# A minibinder interface with cofilin

The target was cofilin from Dikarya.

Target sequence: MLICVLSLLSVASGVPVNPDCITTSQEGFKNKNKGSGPRLKYIIFTVNNTKTEIVVEKTSTDSTYENFLNDLPENEPRWALYDFEYDLGDAGKRSKIVFIAWSPDSATGRQKMLFSSSKAALRDSLKGIINADIQATDLDEVSEAALLQKLPRT

Starting binder sequence: QLYLRSILLFRSLSPAEAIRLFEERVEGYRRRGEMEAGFQLYIAFADAQEGNPEAQRVADRYDAPFYRYSQRAQRAQ

In silico complex, binder last:
């Protein structure tokens, strides 16, 4: 009994997740097979200004990958979910919802530390949605070509 | 949720009191080897006192050991 309680107390790390992150992600990608209403292409998450919660910063239906990359700040970390679609020719088309941890080298050490300590809580809260997990420190690591190399080809 | 409780506490204190409390607690955590708790306290203190130069100089003394800790913790994930 006591050991179980102490184990639970040691789990939480970093900034807690605002429930809107979960509901926005579930609603935004839930309609993928139902065919009506706006379906999101991506969601950007950040830490709020008071540094007390992870929040949704932006949602988008824009399927132009370069516009997604333009939403990643050059000098600040972010997390994202992106519905990445790719074609394997005769093997068929694939769609993977990719969790991207954007941690650019020019971000401050403390920003990177806050985001890294908070990543697990966000990823775990979205685990039913996420198909793949990508860490990136520059745009080359999150380019369309880079994702193709990192994602399953079967 | 040590980070959240800590940042709210440090914001409720004067800078001088926040510095004294932070130094006492962070050194206690480090002596006991409780690096994750110390790390969360350090980040919360630095964030709560972002606009105060004296507090930032205090936090700067802990940047290196906690940056190294955070890198090791991230690789273990």
């Amino acid at each position: 009994m006591l050991i179980c309680v102490l184990s639970l107390l040691s789990v939480a790390s970093g900034v807690p997740v605002n429930p809107d992150c979960i509901t926005t992600s579930q609603e935004g990608f839930k309609n993928k097979n139902k065919g009506s209403g706006p379906r999101l292409k991506y969601i950007i998450f950040t830490v709020n200004n008071t540094k007390t919660e992870i929040v949704v910063e932006k949602t988008s239906t824009d399927s132009t990958y370069e516009n997604f990359l333009n939403d990643l700040p050059e000098n600040e970390p972010r997390w994202a979910l992106y519905d990445f679609e790719y074609d394997l020719g005769d093997a068929g088309k694939r769609s993977k919802i990719v969790f991207i941890a954007w941690s650019p080298d020019s971000a401050t050490g403390r920003q990177k530390m806050l985001f890294s300590s908070s990543k697990a809580a966000l990823r775990d809260s979205l685990k039913g949605i996420i198909n793949a997990d990508i860490q990136a420190t520059d745009l080359d690591e999150v380019s369309e070509a880079a994702l193709l190399q990192k994602l399953p080809r079967t | 949720q040590l980070y959240l409780r800590s940042i709210l506490l440090f914001r409720s204190l004067s800078p001088a009191e926040a510095i004294r409390l932070f130094e006492e607690r962070v050194e206690g955590y480090r002596r006991r080897g409780e690096m994750e708790a110390g790390f969360q306290l350090y980040i919360a203190f630095a964030d709560a006192q972002e606009g105060n130069p004296e507090a930032q100089r205090v936090a700067d003394r802990y940047d290196a050991p906690f940056y190294r800790y955070s890198q090791r913790a991230q690789r273990a994930q």

All structures and binding outcomes here were predicted by computation, and none was measured.

## The Arg110 site on the target and helix 1 of the binder

Trial 1. Given the change of aspartate 60 to serine in helix 4, the variant was expected to bind about as well as the starting design. Binder Asp60 had formed a salt bridge with target Arg110, which the neutral serine only grazed. The bridge seemed dispensable, perhaps because binder Asp63 also paired with that arginine. The starting sequence remained the working design.

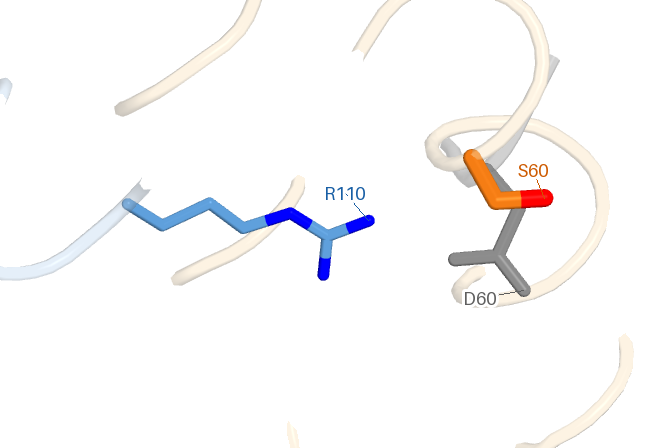
Aspartate 60 to serine beside target Arg110, with the old side chain in gray, the new one in orange and the target in blue. Only one of the repeated predictions is pictured each time, with dashes for its possible hydrogen bonds; only those that persist from model to model count as bonds in the text.

Trial 2. The tyrosine 3 to arginine variant, modelled with the target, appeared to be a weaker binder than the working design. In helix 1, binder Tyr3 had rested against target Gly14, Val15 and Leu114 and hydrogen-bonded to the backbone of Lys51. The variant could not be placed reliably. A flexible, charged side chain was probably a poor substitute for a ring on this largely nonpolar patch, and Tyr3 stayed.

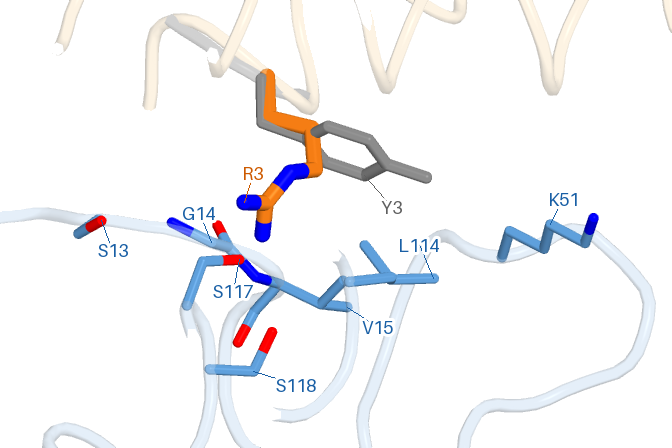
Tyrosine 3 to arginine, overlaid on the earlier pose, with target residues including Gly14, Val15, Lys51 and Leu114.

Trial 3. Where aspartate 63 was changed to tryptophan, predicted affinity slipped. Binder Asp63 in helix 4 had made a salt bridge with target Arg110, and no dependable pose emerged with tryptophan. The lost charge, the added bulk or both could have been responsible. The change was dropped.

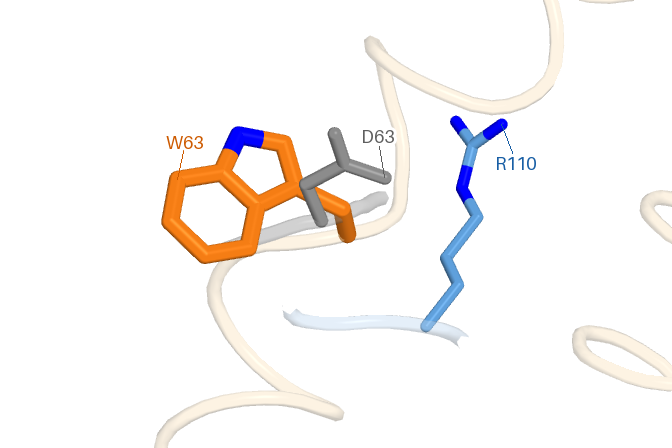
Aspartate 63 to tryptophan, overlaid on the earlier pose, with target Arg110.

## Helix 3 and the helices flanking it

Trial 4. Given isoleucine 43 to leucine in helix 3, the variant was expected to far surpass the working design in binding. Binder Ile43 had contacted target Leu114, whereas Leu43 reached Met113 as well. Leucine branches one carbon farther from the backbone, which plausibly fitted this hydrophobic surface better, and it also tends to favor helices.

Elsewhere, binder Leu4 met target Pro16, and binder Gln40 gained hydrogen bonds to target Ser117 and the Gly14 backbone. Binder Tyr3 lost its hydrogen bond to target Lys51, and binder Phe39 left target Ser117. Similar shifts had brought no benefit in trial 1, which pointed to the leucine's own fit. This variant became the working design.

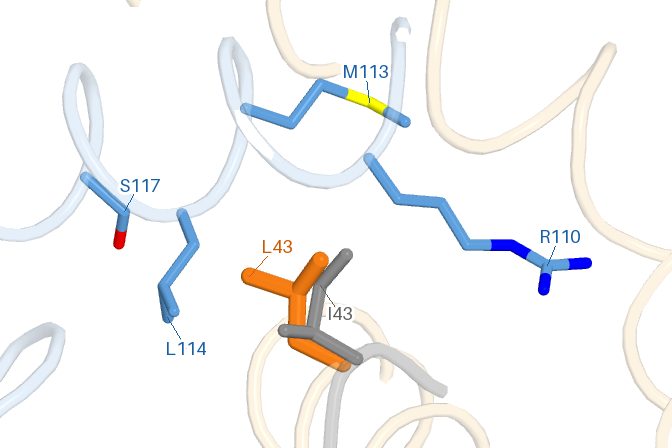
Isoleucine 43 to leucine, with target Arg110, Met113, Leu114 and Ser117.

Trial 5. The variant combining alanine 59 to leucine with phenylalanine 66 to lysine was modelled as a far weaker binder. Both positions lay in helix 4, where Ala59 had only brushed target Arg110 and Phe66 had only brushed target Met113. The variant had no trustworthy pose, and this trial alone could not separate the two changes. Neither was kept.

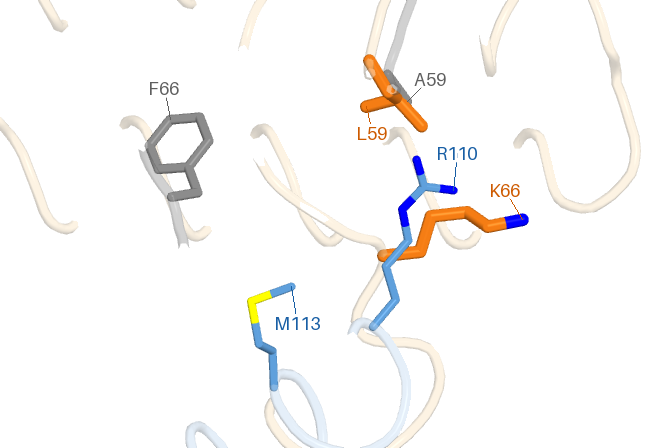
Alanine 59 to leucine and phenylalanine 66 to lysine, overlaid on the earlier pose, with target Arg110 and Met113.

Trial 6. Where leucine 4 was changed to lysine, computed affinity fell sharply. Binder Leu4 in helix 1 had nestled against target Pro16 and Thr52, but lysine found no lasting partner. Binder Gln1 also lost touch with Pro16, although binder Tyr42 gained packing against target Arg110. The patch around Pro16 seemed to need nonpolar cover, so Leu4 was retained.

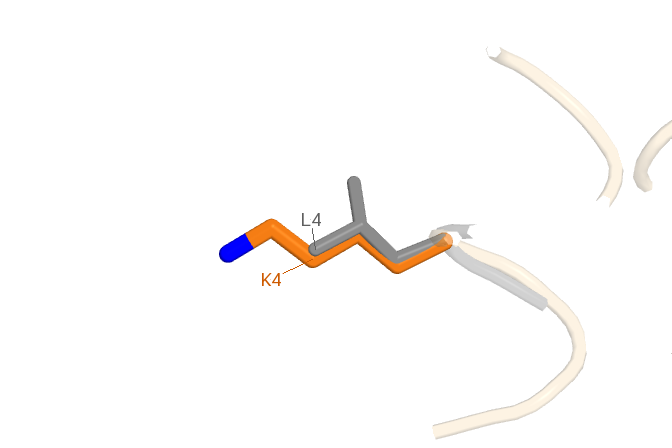
Leucine 4 to lysine, with the earlier binder overlaid on the new pose and no target residue near enough to draw.

Trial 7. Given alanine 59 to leucine alone, the variant was expected to roughly equal the working design in binding. Like alanine, leucine only skimmed target Arg110. Binder Asp60 lost its salt bridge to that arginine, while binder Tyr3 regained its hydrogen bond to the target Lys51 backbone. This edge position apparently had room for a larger side chain but little use for it. The working design kept Ala59.

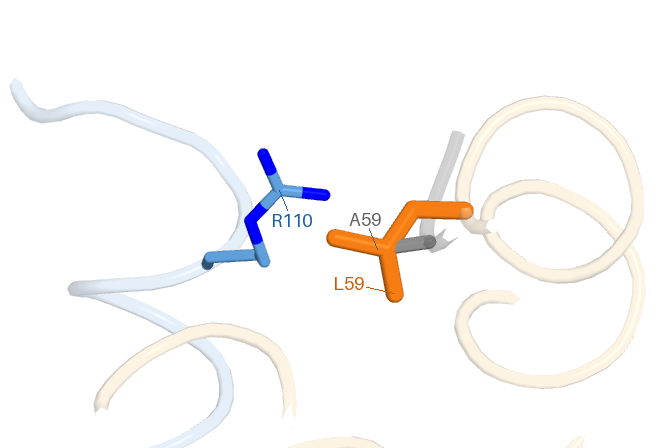
Alanine 59 to leucine, with target Arg110.

## Polar positions in and around the interface

Trial 8. The glutamate 36 to histidine variant, modelled in the complex, appeared to bind far more weakly. Binder Glu36 in helix 3 had hydrogen-bonded to target Ser13. Histidine also made such a bond and added packing against the serine, so the contacts did not explain the loss. The negative charge may have mattered in its own right. Glu36 stayed.

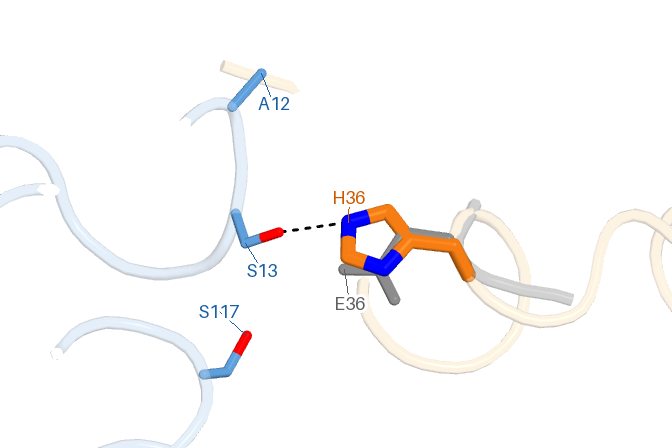
Glutamate 36 to histidine, with target Ala12, Ser13 and Ser117.

Trial 9. Where glutamate 24 was changed to arginine, predicted affinity was essentially preserved. This binder position lay in helix 2, and neither side chain made sustained contact with the target, which probably explained why even a charge reversal was tolerated. The change was not carried forward.

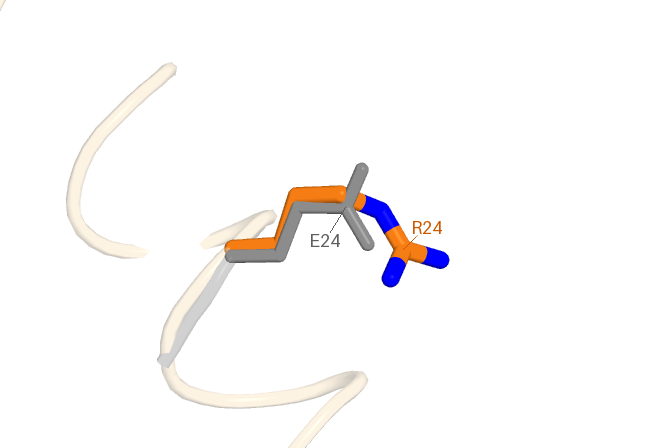
Glutamate 24 to arginine, with no target residue close enough to show.

Trial 10. Given glutamate 36 to glutamine together with glutamine 56 to glutamate, the variant was expected to fall far short of the working design in binding. Binder residue 36 traded its hydrogen bond with target Ser13 for one with the Gly14 backbone. In helix 4, binder Gln56 had hydrogen-bonded to target Arg110, but glutamate held no stable contact despite its complementary charge.

The whole binder also shifted. Its Phe39 met target Leu114, and its Tyr42 and Leu43 settled against target Arg110, while its Gln1 left target Pro16 and its Tyr3 left target Gly14 and Val15. That loosening near the binder's N-terminus may have been costly, but neither change could be singled out. Both were discarded.

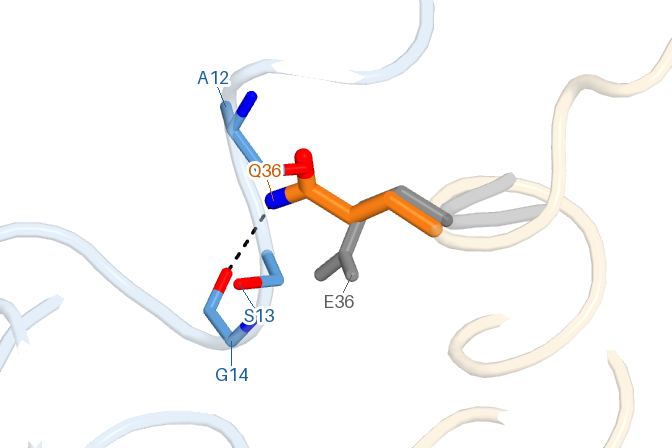
Glutamate 36 to glutamine, with the earlier binder overlaid on the new pose, beside target Ala12, Ser13 and Gly14.

## The face toward target Met113

Trial 11. The tyrosine 42 to aspartate variant was modelled as a much weaker binder. Binder Tyr42 in helix 3 had both hydrogen-bonded to target Arg110 and lain against Met113. With aspartate, the binding arrangement was uncertain. A short acid could in principle pair with arginine, but it probably lacked the reach and nonpolar surface of the ring. Tyr42 was kept.

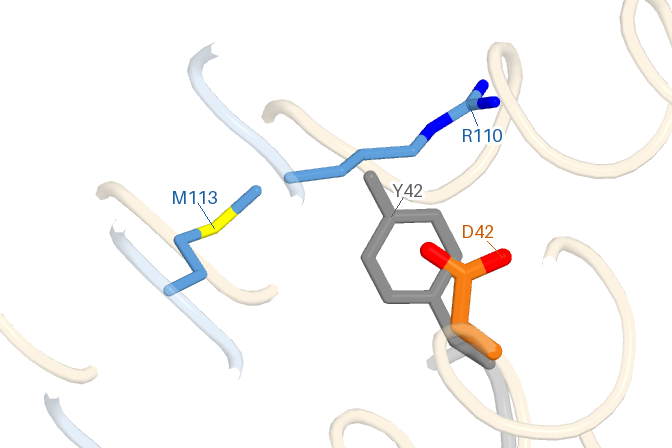
Tyrosine 42 to aspartate, overlaid on the earlier pose, with target Arg110 and Met113.

Trial 12. Where phenylalanine 66 was changed to lysine on its own, predicted affinity dropped steeply. No reliable pose was found, and the faint contact between binder Phe66 and target Met113 did not account for so large an effect. The ring may instead have supported the binder's own helices. Together with trial 7, this suggested that the lysine had caused the loss in trial 5. Phe66 stayed.

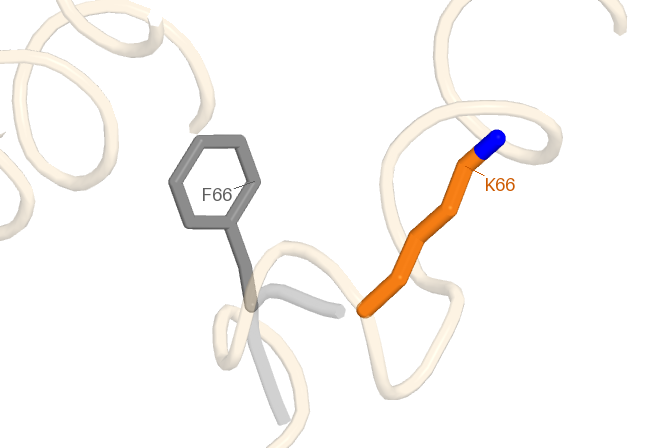
Phenylalanine 66 to lysine, overlaid on the earlier pose, with no target residue near enough to draw.

Trial 13. Given leucine 43 to alanine, the variant was expected to bind far less well than the working design. Binder Leu43 had spanned target Met113 and Leu114, and the alanine variant could not be positioned with confidence. A lone methyl group presumably left that hydrophobic surface poorly covered. The change was rejected.

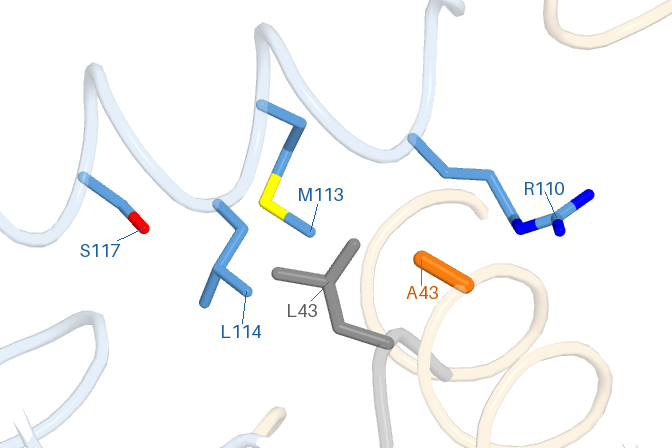
Leucine 43 to alanine, with target Arg110, Met113, Leu114 and Ser117.

## The binder's N-terminus and the nonpolar center

Trial 14. The glutamine 1 to serine variant, modelled with the target, appeared to be a stronger binder. At the tip of the chain, binder Gln1 had leaned on target Pro16. Serine instead sat against target Ala12 and hydrogen-bonded to the backbone of Gly14. A small polar residue seemed to fit more closely along this target loop. Ser1 joined Leu43 in the working design.

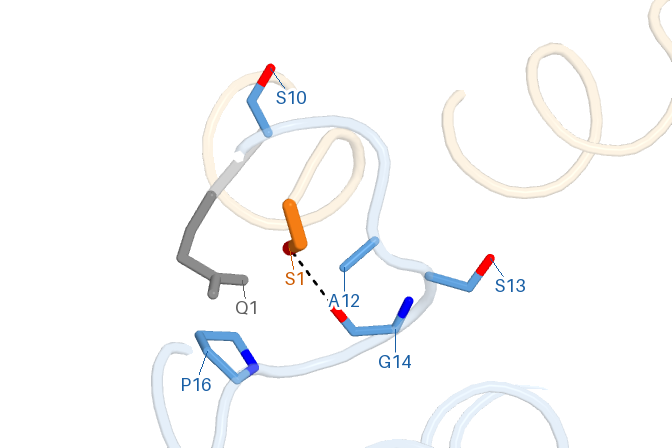
Glutamine 1 to serine, with target Ser10, Ala12, Ser13, Gly14 and Pro16.

Trial 15. Where leucine 43 was changed to phenylalanine, computed affinity fell a long way. The fit of binder Leu43 against target Met113 and Leu114 gave way to an uncertain pose, possibly because the rigid ring was too large. With isoleucine and alanine also behind leucine, the site seemed to select for size and shape as well as hydrophobicity. Leu43 remained.

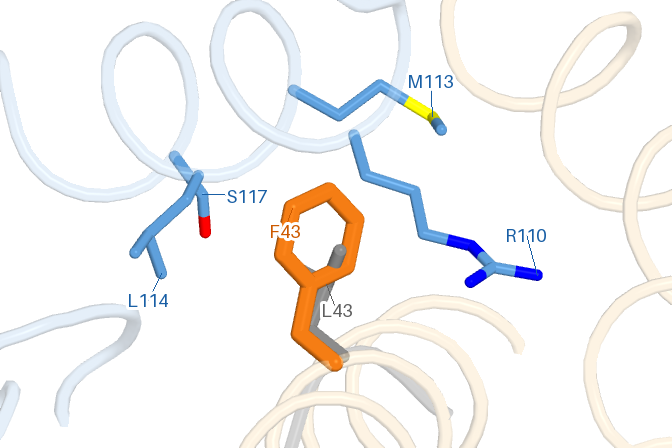
Leucine 43 to phenylalanine, overlaid on the earlier pose, with target Arg110, Met113, Leu114 and Ser117.

Trial 16. Given tyrosine 3 to asparagine and glutamate 36 to tyrosine, the variant was expected to trail the working design by a wide margin in binding. Binder Tyr3 had covered target Gly14, Val15, Lys51 and Leu114, and binder Glu36 had bonded to target Ser13. No dependable pose resulted. Losing the ring at position 3 or the acid at position 36 had each been unfavorable before, so either could have contributed. Neither change was adopted.

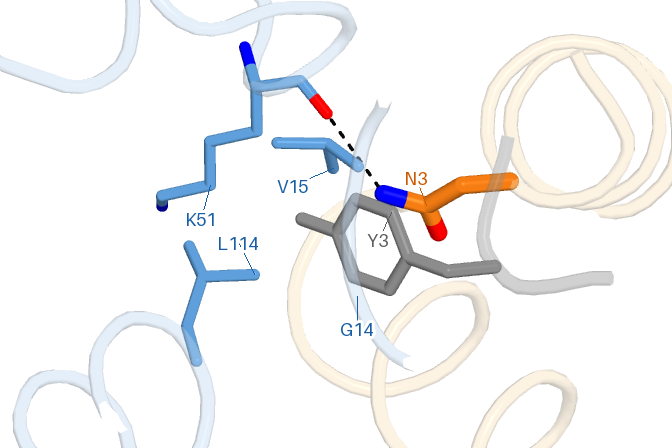
Tyrosine 3 to asparagine, with target Gly14, Val15, Lys51 and Leu114.

Trial 17. The phenylalanine 66 to leucine variant was modelled as a far weaker binder. Binder Phe66 had scarcely reached target Met113, yet replacing it again left the pose unresolved. Since nonpolar leucine fared poorly just as lysine had, the ring's size or shape may have been needed within the binder, though the interface contacts could not show this. Phe66 was retained.

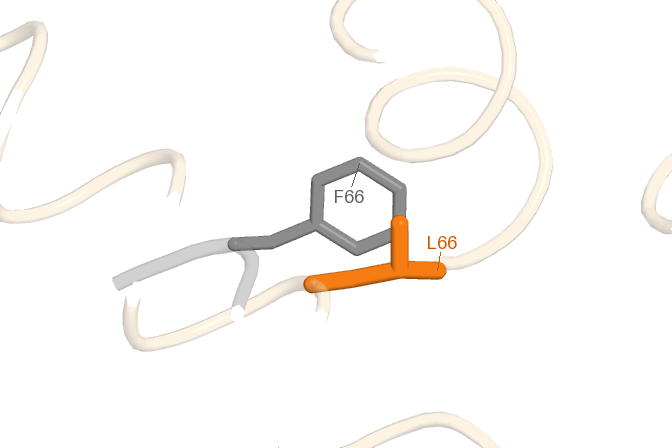
Phenylalanine 66 to leucine, with no target residue close enough to show.

Trial 18. Where isoleucine 7 was changed to leucine and phenylalanine 39 to methionine, predicted affinity climbed. In helix 1, binder Ile7 had only grazed target Thr50 and Lys51, whereas leucine packed against Lys51. In helix 3, binder Met39 kept the contact that phenylalanine had made with target Met113.

Binder Tyr42 and Leu43 also gained packing against target Arg110, and binder Tyr67 against target Gly109. Binder Asp47 stopped packing against target Lys51 but kept its salt bridge. The pair may have let the helices seat more snugly, although neither change was tested alone. Both were carried forward.

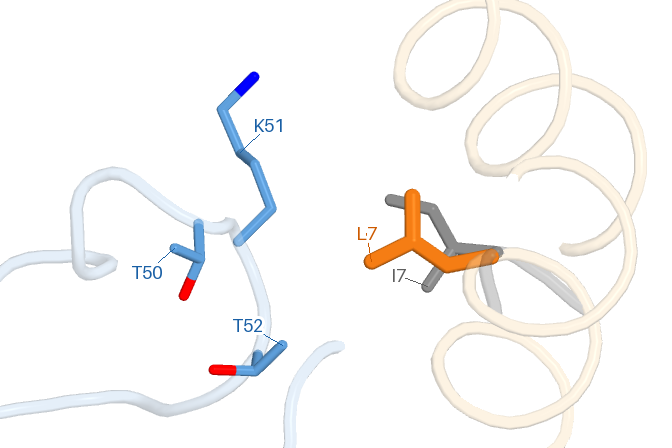
Isoleucine 7 to leucine, with target Thr50, Lys51 and Thr52.

## The whole interface

The best design overall came from trial 18 and was predicted to bind far better than the start, with a confidently modelled interface. It carried glutamine 1 to serine, isoleucine 7 to leucine, phenylalanine 39 to methionine and isoleucine 43 to leucine.

Final binder sequence: SLYLRSLLLFRSLSPAEAIRLFEERVEGYRRRGEMEAGMQLYLAFADAQEGNPEAQRVADRYDAPFYRYSQRAQRAQ

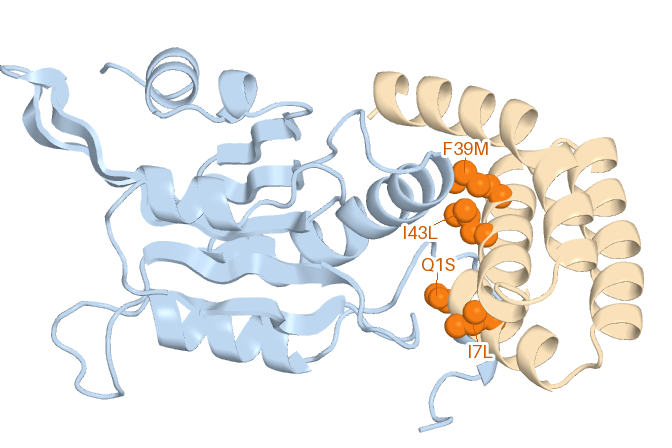
The final complex, with the target in pale blue, the binder in pale orange and the side chains that differ from the start as orange spheres.

The predictions favored a closely fitted nonpolar center over target Met113 and Leu114. Leucine suited binder position 43 better than a smaller, beta-branched or aromatic residue, with binder Tyr42, Met39 and Tyr67 also covering Met113. Target Arg110 was held by hydrogen bonds from binder Tyr42 and Gln56 and salt bridges from binder Asp60 and Asp63, of which Asp60 appeared dispensable.

Along the target loops at Ala12 to Pro16 and Thr50 to Thr52, the predictions favored a binder with a small polar serine at position 1, an aromatic tyrosine at 3, a nonpolar leucine at 4 and an acidic glutamate at 36. Binder Leu7 was supported only in combination with Met39. Binder Arg11, Gln40 and Asp47 added polar contacts there but were never varied.

Binder positions 24, 59 and 60 tolerated the changes tried without gain. The predictions argued against putting the tested charges in place of packing residues at positions 3, 4 and 42, replacing the acid at 36 or 63 with a ring, and removing Phe66, which mattered despite hardly meeting the target.